The target is ferrous iron transport protein A from Actinomycetota, possibly a single domain of it.

Target sequence: MHDAEKHGFDPHACETCSLACARKGDHLEIVSVDDGHARIQALRFGMAEGACVECITRIPAGPIVLMSGRQEIAVGRSLADRIQVRRTARR

Starting antibody Fv, with each chain numbered sequentially: VH: EVQLVESGGGVVQPGRSLRLSCAASGFTFDLYAMHWVRQAPGKGLEWVAVIGFGGRMKYYADSVKGRFTISRDNSKSTLYLQMNNLRAEDTAVYYCARQIRPVLTDDGVRNPHVDYWGQGTLVTVSS VL: QSVLTQPPSVSAAPGQKVTISCSGSSSIMRGNYISWYQQLPGTAPKLLIYDDSKRPSGIPDRFSGSKSGTSATLGITGLQTGDEADYYCGTFDKSSGSLVFGGGTKLTVL

Backbone model:
């Protein structure tokens, strides 16, 4: 990818990845939820495709904790691997 | 066993301040959101405030906003409520309460709810 | 005024059954899950029912919960004198990030 050589390009700003790879402080947009049952449950917590969340922390050997609206929500690692996100600009 | 023990209540005059503490034991305190809930004598339960497990997320009831500050010290497993400019209507038993965090997994969801309460500490605001 | 409405009191004889209702707006009742709390005289509240109908460990099955539409119900069968208490419905309101409680129902066992 020749354009990635440009010093001003930040590939993390537009790159999709698994929610399981989120880091504390990341602002994320939900791109897809790859499990139909999990998609329904994600909707109940404001994690629909297109929704914005913040990664609060990663619990070691445990879930990924997100802020969605006014809730802290833990997402199990196995499910997090099947949720695609993209990092967004802060706010 | 999960225990929550409130302290710091007492009798104070209007306009004064008190700081309540809630000592937590029997669980990993820094993994839980915590609430203060109060109950005026002969009345029902009234939510006061919530703090997220990391201490960033804080919300308050309108009746106390600007006067009360919720905080926590995870290294001491202790929840606090700083109550400034106290009024007669703040007279109540103050409970700390542990919230089960919502969990989303492959197999289902756990919804948020309060599962444990402390015994309460009485705050009386009178002239 | 409570966002969740409960009758102020109910009564029944030992061995009978009673129900306690909890109602609220569609947004609160359909968007969130109802918990029930028992408060024995002079004590702190105790969780009795969560997720509308689930019992935590140690709560006997004569306590039950249900929700239909904008109304939730706590059922108590085989009433005992030790069940005399105040009962509160409550919910975690996802939109405000707060807890919301009903006004409470005093159960008298005659």

All structures and changes in binding described here are computed predictions, and none has been measured.

The first mutant, heavy F53->I in CDR-H2, is predicted to be tolerated. The phenylalanine lies across target strand residues I56, T57, V65 and E72. The smaller isoleucine keeps only the contact with E72, including a backbone hydrogen bond, so the ring's wider reach appears dispensable. The starting design remains the current lead.

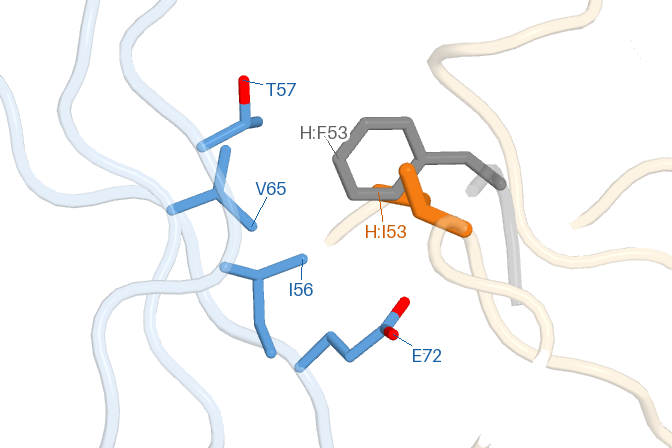
Heavy F53->I near target I56, T57, V65 and E72, with the old side chain in gray, the new one in orange and target residues in blue. Here and below, any dashes link polar atoms that lie close in one sampled model; only those that persist from model to model count as bonds in the text.

Combining heavy F53->I with heavy P102->A in CDR-H3 is predicted to be advantageous. I53 now touches target I56 as well as E72. Like the proline, A102 rests against target F45 and I73 and shares a backbone hydrogen bond with A74. Since F53->I alone makes little difference, the gain probably depends on the alanine, which may let the loop settle more easily along the target strand. Both replacements enter the current lead.

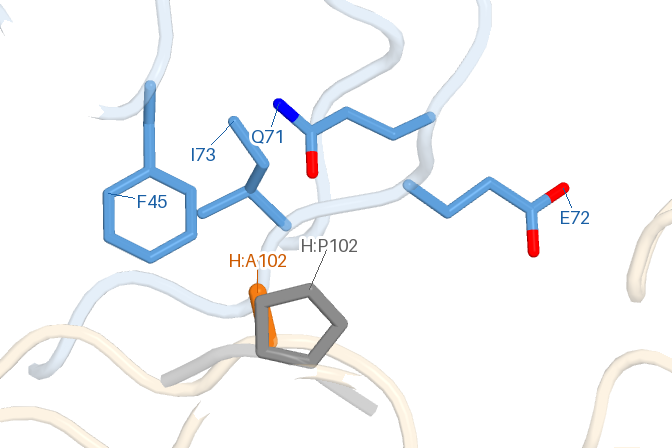
Heavy P102->A with target F45, Q71, E72 and I73.

With heavy Y59->K in CDR-H2 and heavy G108->R in CDR-H3, the antibody is expected to be a weaker binder. The tyrosine leans against target loop residue R70, whereas lysine puts a positive charge beside it, and the backbone hydrogen bond from light S96 to R70 disappears. Position 108 has no lasting contact in either form. Repulsion may contribute, though the replacements are not tested separately. Neither is kept.

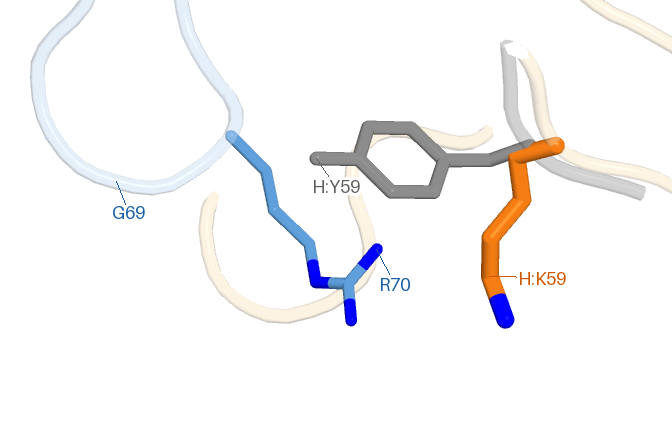
Heavy Y59->K with target G69 and R70.

Heavy L31->I in CDR-H1, together with heavy Y59->L, is predicted to be harmful. I31 preserves the hydrophobic contact with target I59, but L59 only grazes R70. Both mutants lacking Y59 also lose the contact between heavy M57 and target E72. This suggests that the flat aromatic ring, a good partner for arginine, matters beyond simply avoiding a like charge. The current lead stands.

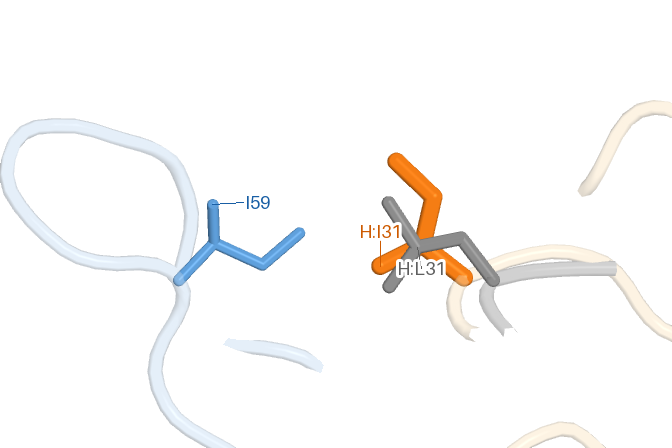
Heavy L31->I with target I59.

The replacement heavy A102->Y is predicted to be severely damaging. Tyrosine retains the contact with target F45 and the backbone bond to A74 but loses I73. Heavy G54 and Y59 gain hydrogen bonds, while heavy I53, M57 and V109 give up packing against target E72, M67 and Q41, respectively. The ring is probably too large for this spot and shifts the surrounding interface, so alanine stays.

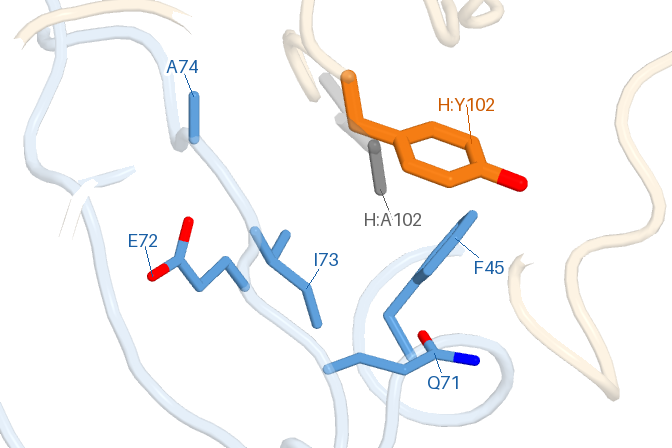
Heavy A102->Y with target F45, Q71, E72, I73 and A74.

A mutant carrying light F92->I and light G97->S, both in CDR-L3, is less likely to bind, by the model. F92 lies against target Q71, a contact that isoleucine does not sustain. Position 97 goes from brushing R70 to brushing Q71, and neighboring light S96 loses its backbone bond to R70. Either the missing ring or the loss of glycine's flexibility could be responsible, and both replacements are dropped.

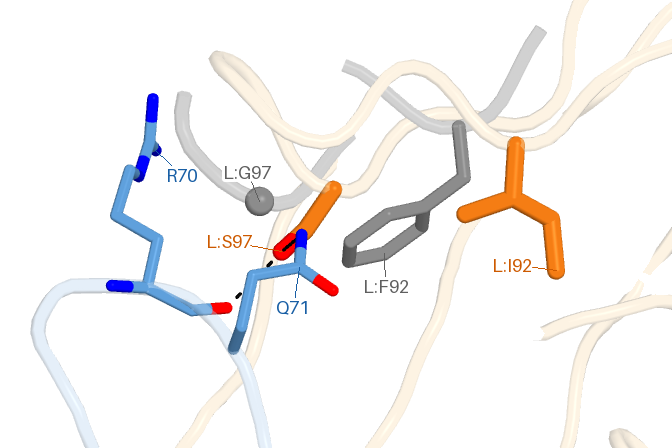
Light F92->I and G97->S with target R70 and Q71.

Heavy A33->V in CDR-H1 and heavy T105->D in CDR-H3 are together predicted to be harmless. Valine turns a marginal contact with target E72 into a firmer one, while aspartate, like threonine, only skims G76 and L79. Heavy D106 slips off target L79 and light K94 off Q71, so gains and losses may cancel. The current lead is unchanged.

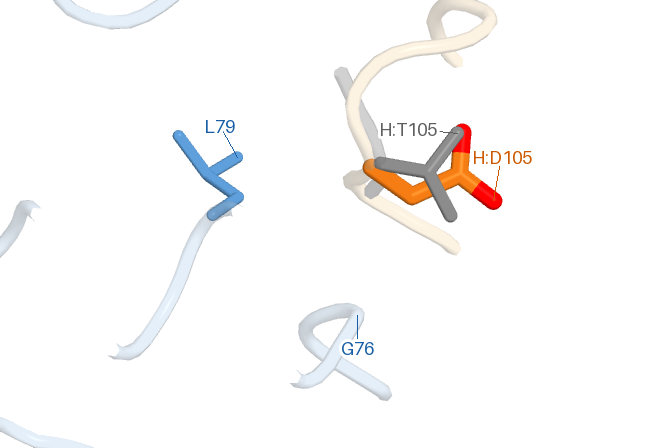
Heavy T105->D with target G76 and L79.

Pairing heavy G52->N in CDR-H2 with heavy P112->D in CDR-H3 gives a mutant expected to be a much weaker binder. In the current lead, G52 just reaches target E72, and P112 lightly touches F45 and Q71. The mutant cannot be placed reliably on the target, so its contacts offer no explanation. Glycine and proline often set the shape of a loop, and losing either might distort the binding surface. Both are retained.

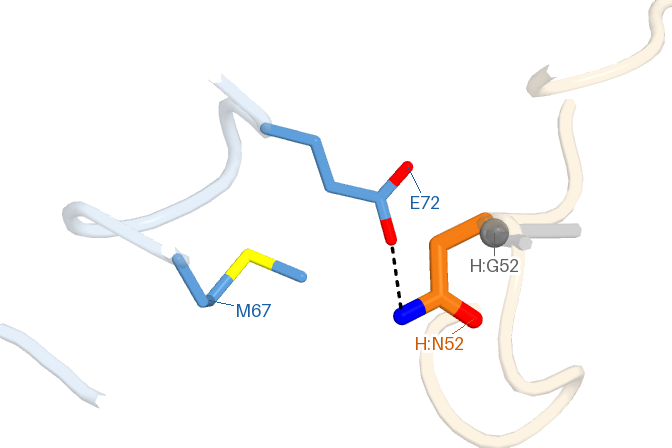
Heavy G52->N with target M67 and E72.

Heavy L31->F with heavy I53->P is predicted to be damaging. F31 fails to hold the leucine's contact with target I59. P53 still touches E72 but loses I56 and the backbone hydrogen bond to E72, consistent with proline having no amide hydrogen to donate. A new salt bridge from heavy R101 to E72 evidently does not compensate, and the mutant is set aside.

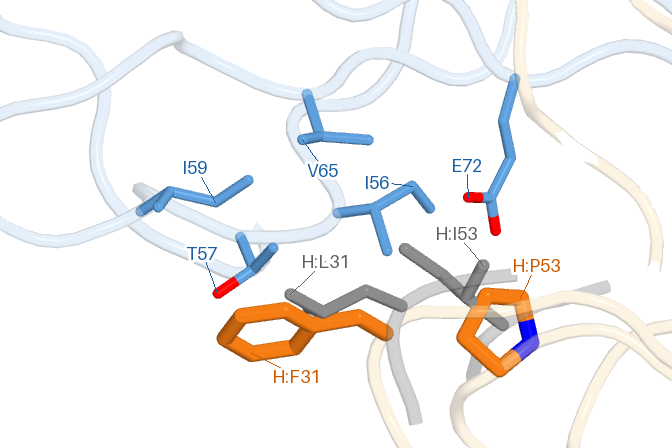
Heavy I53->P and L31->F with target I56, T57, I59, V65 and E72.

On its own, heavy R101->L in CDR-H3 is predicted to be helpful. The arginine presses against target V65 and A74, whereas leucine makes only glancing contact with V65 and E72, and light K94 loses its contact with Q71. Added packing therefore does not explain the gain. Removing a long, charged side chain from a nonpolar patch may relieve crowding or the cost of shedding water. This mutant becomes the current lead.

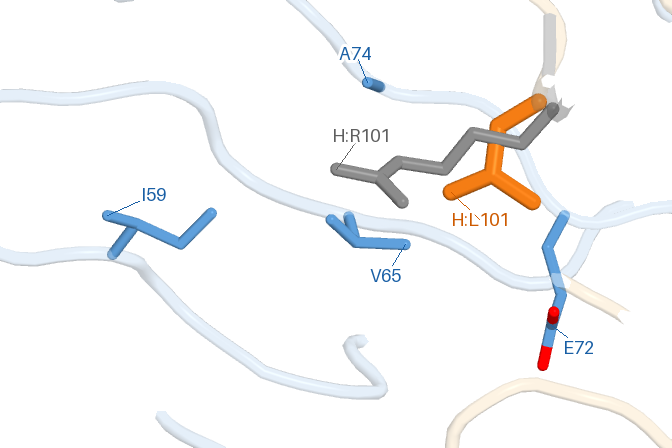
Heavy R101->L with target I59, V65, E72 and A74.

The mutant with heavy G54->L in CDR-H2 and heavy V109->A in CDR-H3 is expected to be a stronger binder. Where glycine only brushes target E72, leucine reaches the hydrophobic side chain of I56. A109 keeps the valine's contacts with target helix residues Q41 and F45 using less bulk, and heavy L104 picks up contact with M47. Extra nonpolar coverage and a closer fit at the helix are both plausible causes. The pair is carried forward.

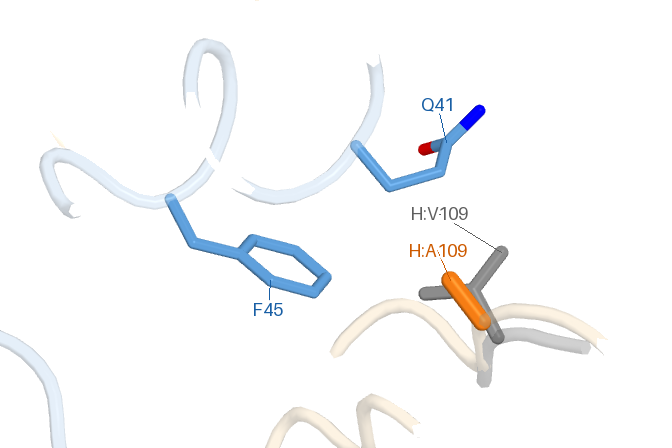
Heavy V109->A with target Q41 and F45.

Heavy I53->L plus heavy L104->G in CDR-H3 is predicted to be very harmful. In the current lead, I53 touches target I56, V65 and E72, and leucine gives up only I56. L104 nestles among target Q41, A42, F45, M47 and L79. Glycine keeps the backbone bonds to A74 and G76 but loses all that packing, and heavy A109 loses Q41. Emptying this largely hydrophobic pocket is the likelier cause, although it is not tested alone. Neither replacement is adopted.

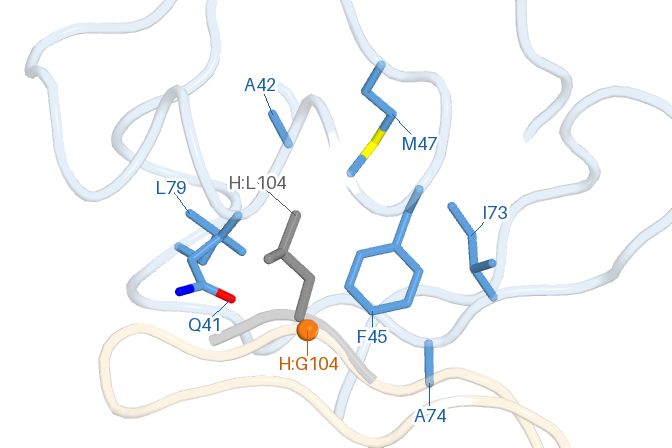
Heavy L104->G with target Q41, A42, F45, M47, I73, A74 and L79.

Light G31->A in CDR-L1 and light P56->A in CDR-L2 leave the antibody about as likely to bind, by the model. Neither position has a stable contact with the target before or after, which fits the lack of effect. The current lead continues without them.

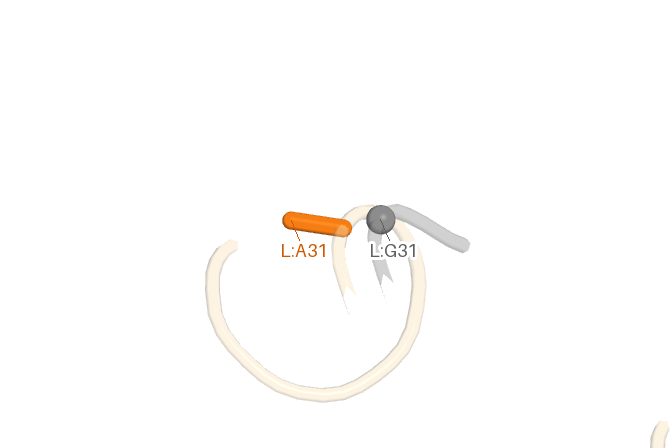
Light G31->A, with no target residue near enough to show.

The single replacement heavy L101->F is predicted to be damaging. L101, which by now rests against target E72, gives way to a ring that lies on V65 and A74, and heavy I53 loses V65. Arginine occupies that same patch and also fares worse than leucine, so bulk here may hinder the fit even without a charge. Leucine stays.

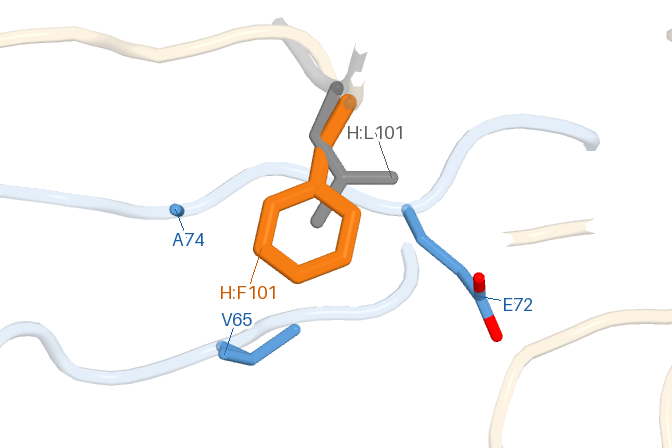
Heavy L101->F with target V65, E72 and A74.

Heavy A102->P and heavy A109->V, which restore the starting residues, are expected to give a weaker binder. Both keep the alanines' contacts, and proline adds target E72. However, heavy L104 loses M47, and light K94 trades its hydrogen bond to the backbone of target R44 for contact with Q71. Small side chains seem to seat CDR-H3 better against F45, though each position's share is unresolved. The alanines remain.

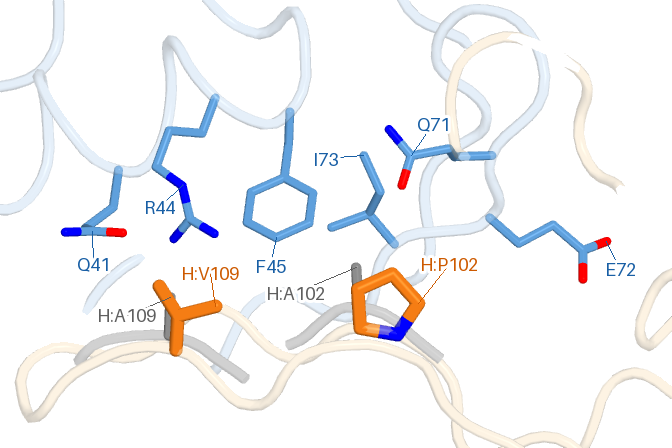
Heavy A102->P and A109->V with target Q41, R44, F45, Q71, E72 and I73.

Heavy I100->V in CDR-H3 is predicted to be tolerated. Neither side chain engages the target consistently, and a new contact between heavy A102 and target Q71 brings no clear benefit. The current lead keeps its isoleucine.

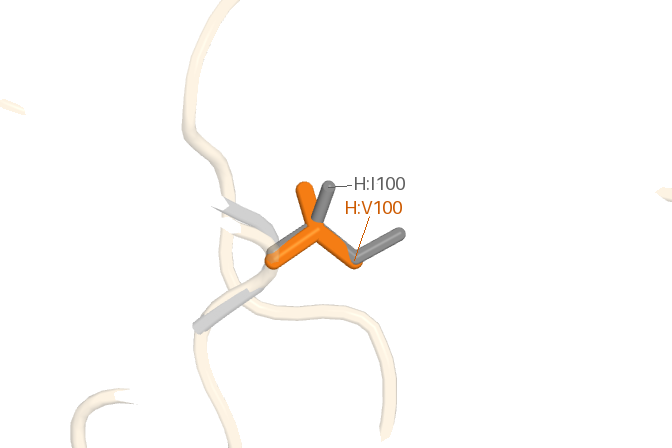
Heavy I100->V, with no target residue near enough to show.

Together, heavy R56->T in CDR-H2 and light P56->A are predicted to be harmless. Threonine gives up the arginine's salt bridge with target E54, while light position 56 again stays clear of the target. The bridge seems to contribute little, perhaps because water competes for both charges. Neither replacement is carried forward.

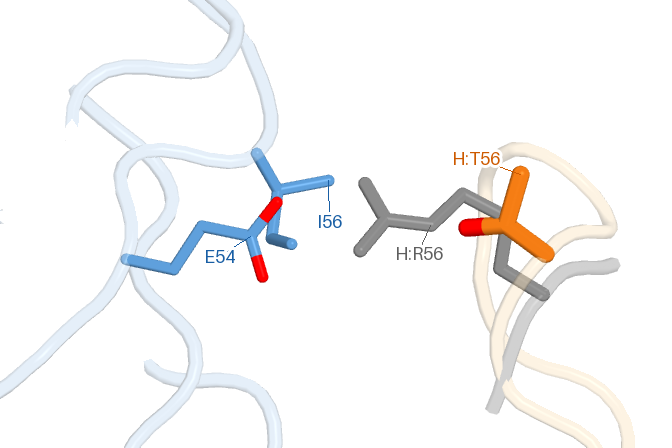
Heavy R56->T with target E54 and I56.

The best design overall carries heavy F53->I, G54->L, R101->L, P102->A and V109->A, with the light chain unchanged. It is expected to be a much stronger binder than the starting design, and its interface is modelled with confidence.

Final sequence: VH: EVQLVESGGGVVQPGRSLRLSCAASGFTFDLYAMHWVRQAPGKGLEWVAVIGILGRMKYYADSVKGRFTISRDNSKSTLYLQMNNLRAEDTAVYYCARQILAVLTDDGARNPHVDYWGQGTLVTVSS VL: QSVLTQPPSVSAAPGQKVTISCSGSSSIMRGNYISWYQQLPGTAPKLLIYDDSKRPSGIPDRFSGSKSGTSATLGITGLQTGDEADYYCGTFDKSSGSLVFGGGTKLTVL

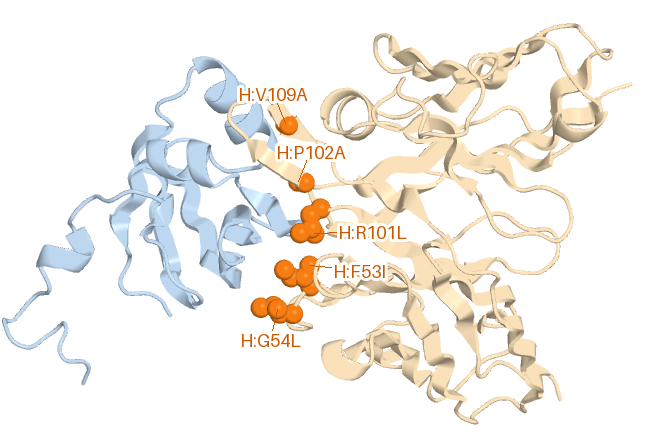
The final complex, with the target in pale blue, the antibody in pale orange and side chains that differ from the start as orange spheres.

The predictions favor a binder whose CDR-H3 runs along the target strand, making backbone hydrogen bonds to A74 and G76, with leucine at heavy 104 filling the pocket lined by target Q41, A42, F45, M47 and L79. Around that anchor they favor modest side chains: alanine at heavy 102 and probably 109 against target F45, and leucine at heavy 101. On the neighboring strand surface, they favor aliphatic residues at heavy 31, 53 and 54 to cover target I59, V65 and I56, with the backbone of heavy 53 free to bond to E72.

Aromatic rings appear best kept at heavy 59 and light 92, beside target R70 and Q71, although that evidence comes from paired replacements. Heavy D106 bonds to target S78 and R82, and light Y33 and K94 to R44, but these positions are untested. The salt bridge to target E54 looks optional.

The predictions argue against large side chains at heavy 101 and 102. Less directly, they also argue against emptying the pocket at heavy 104, placing proline at heavy 53, bringing a positive charge next to target R70, or replacing heavy G52 and P112 together with polar residues.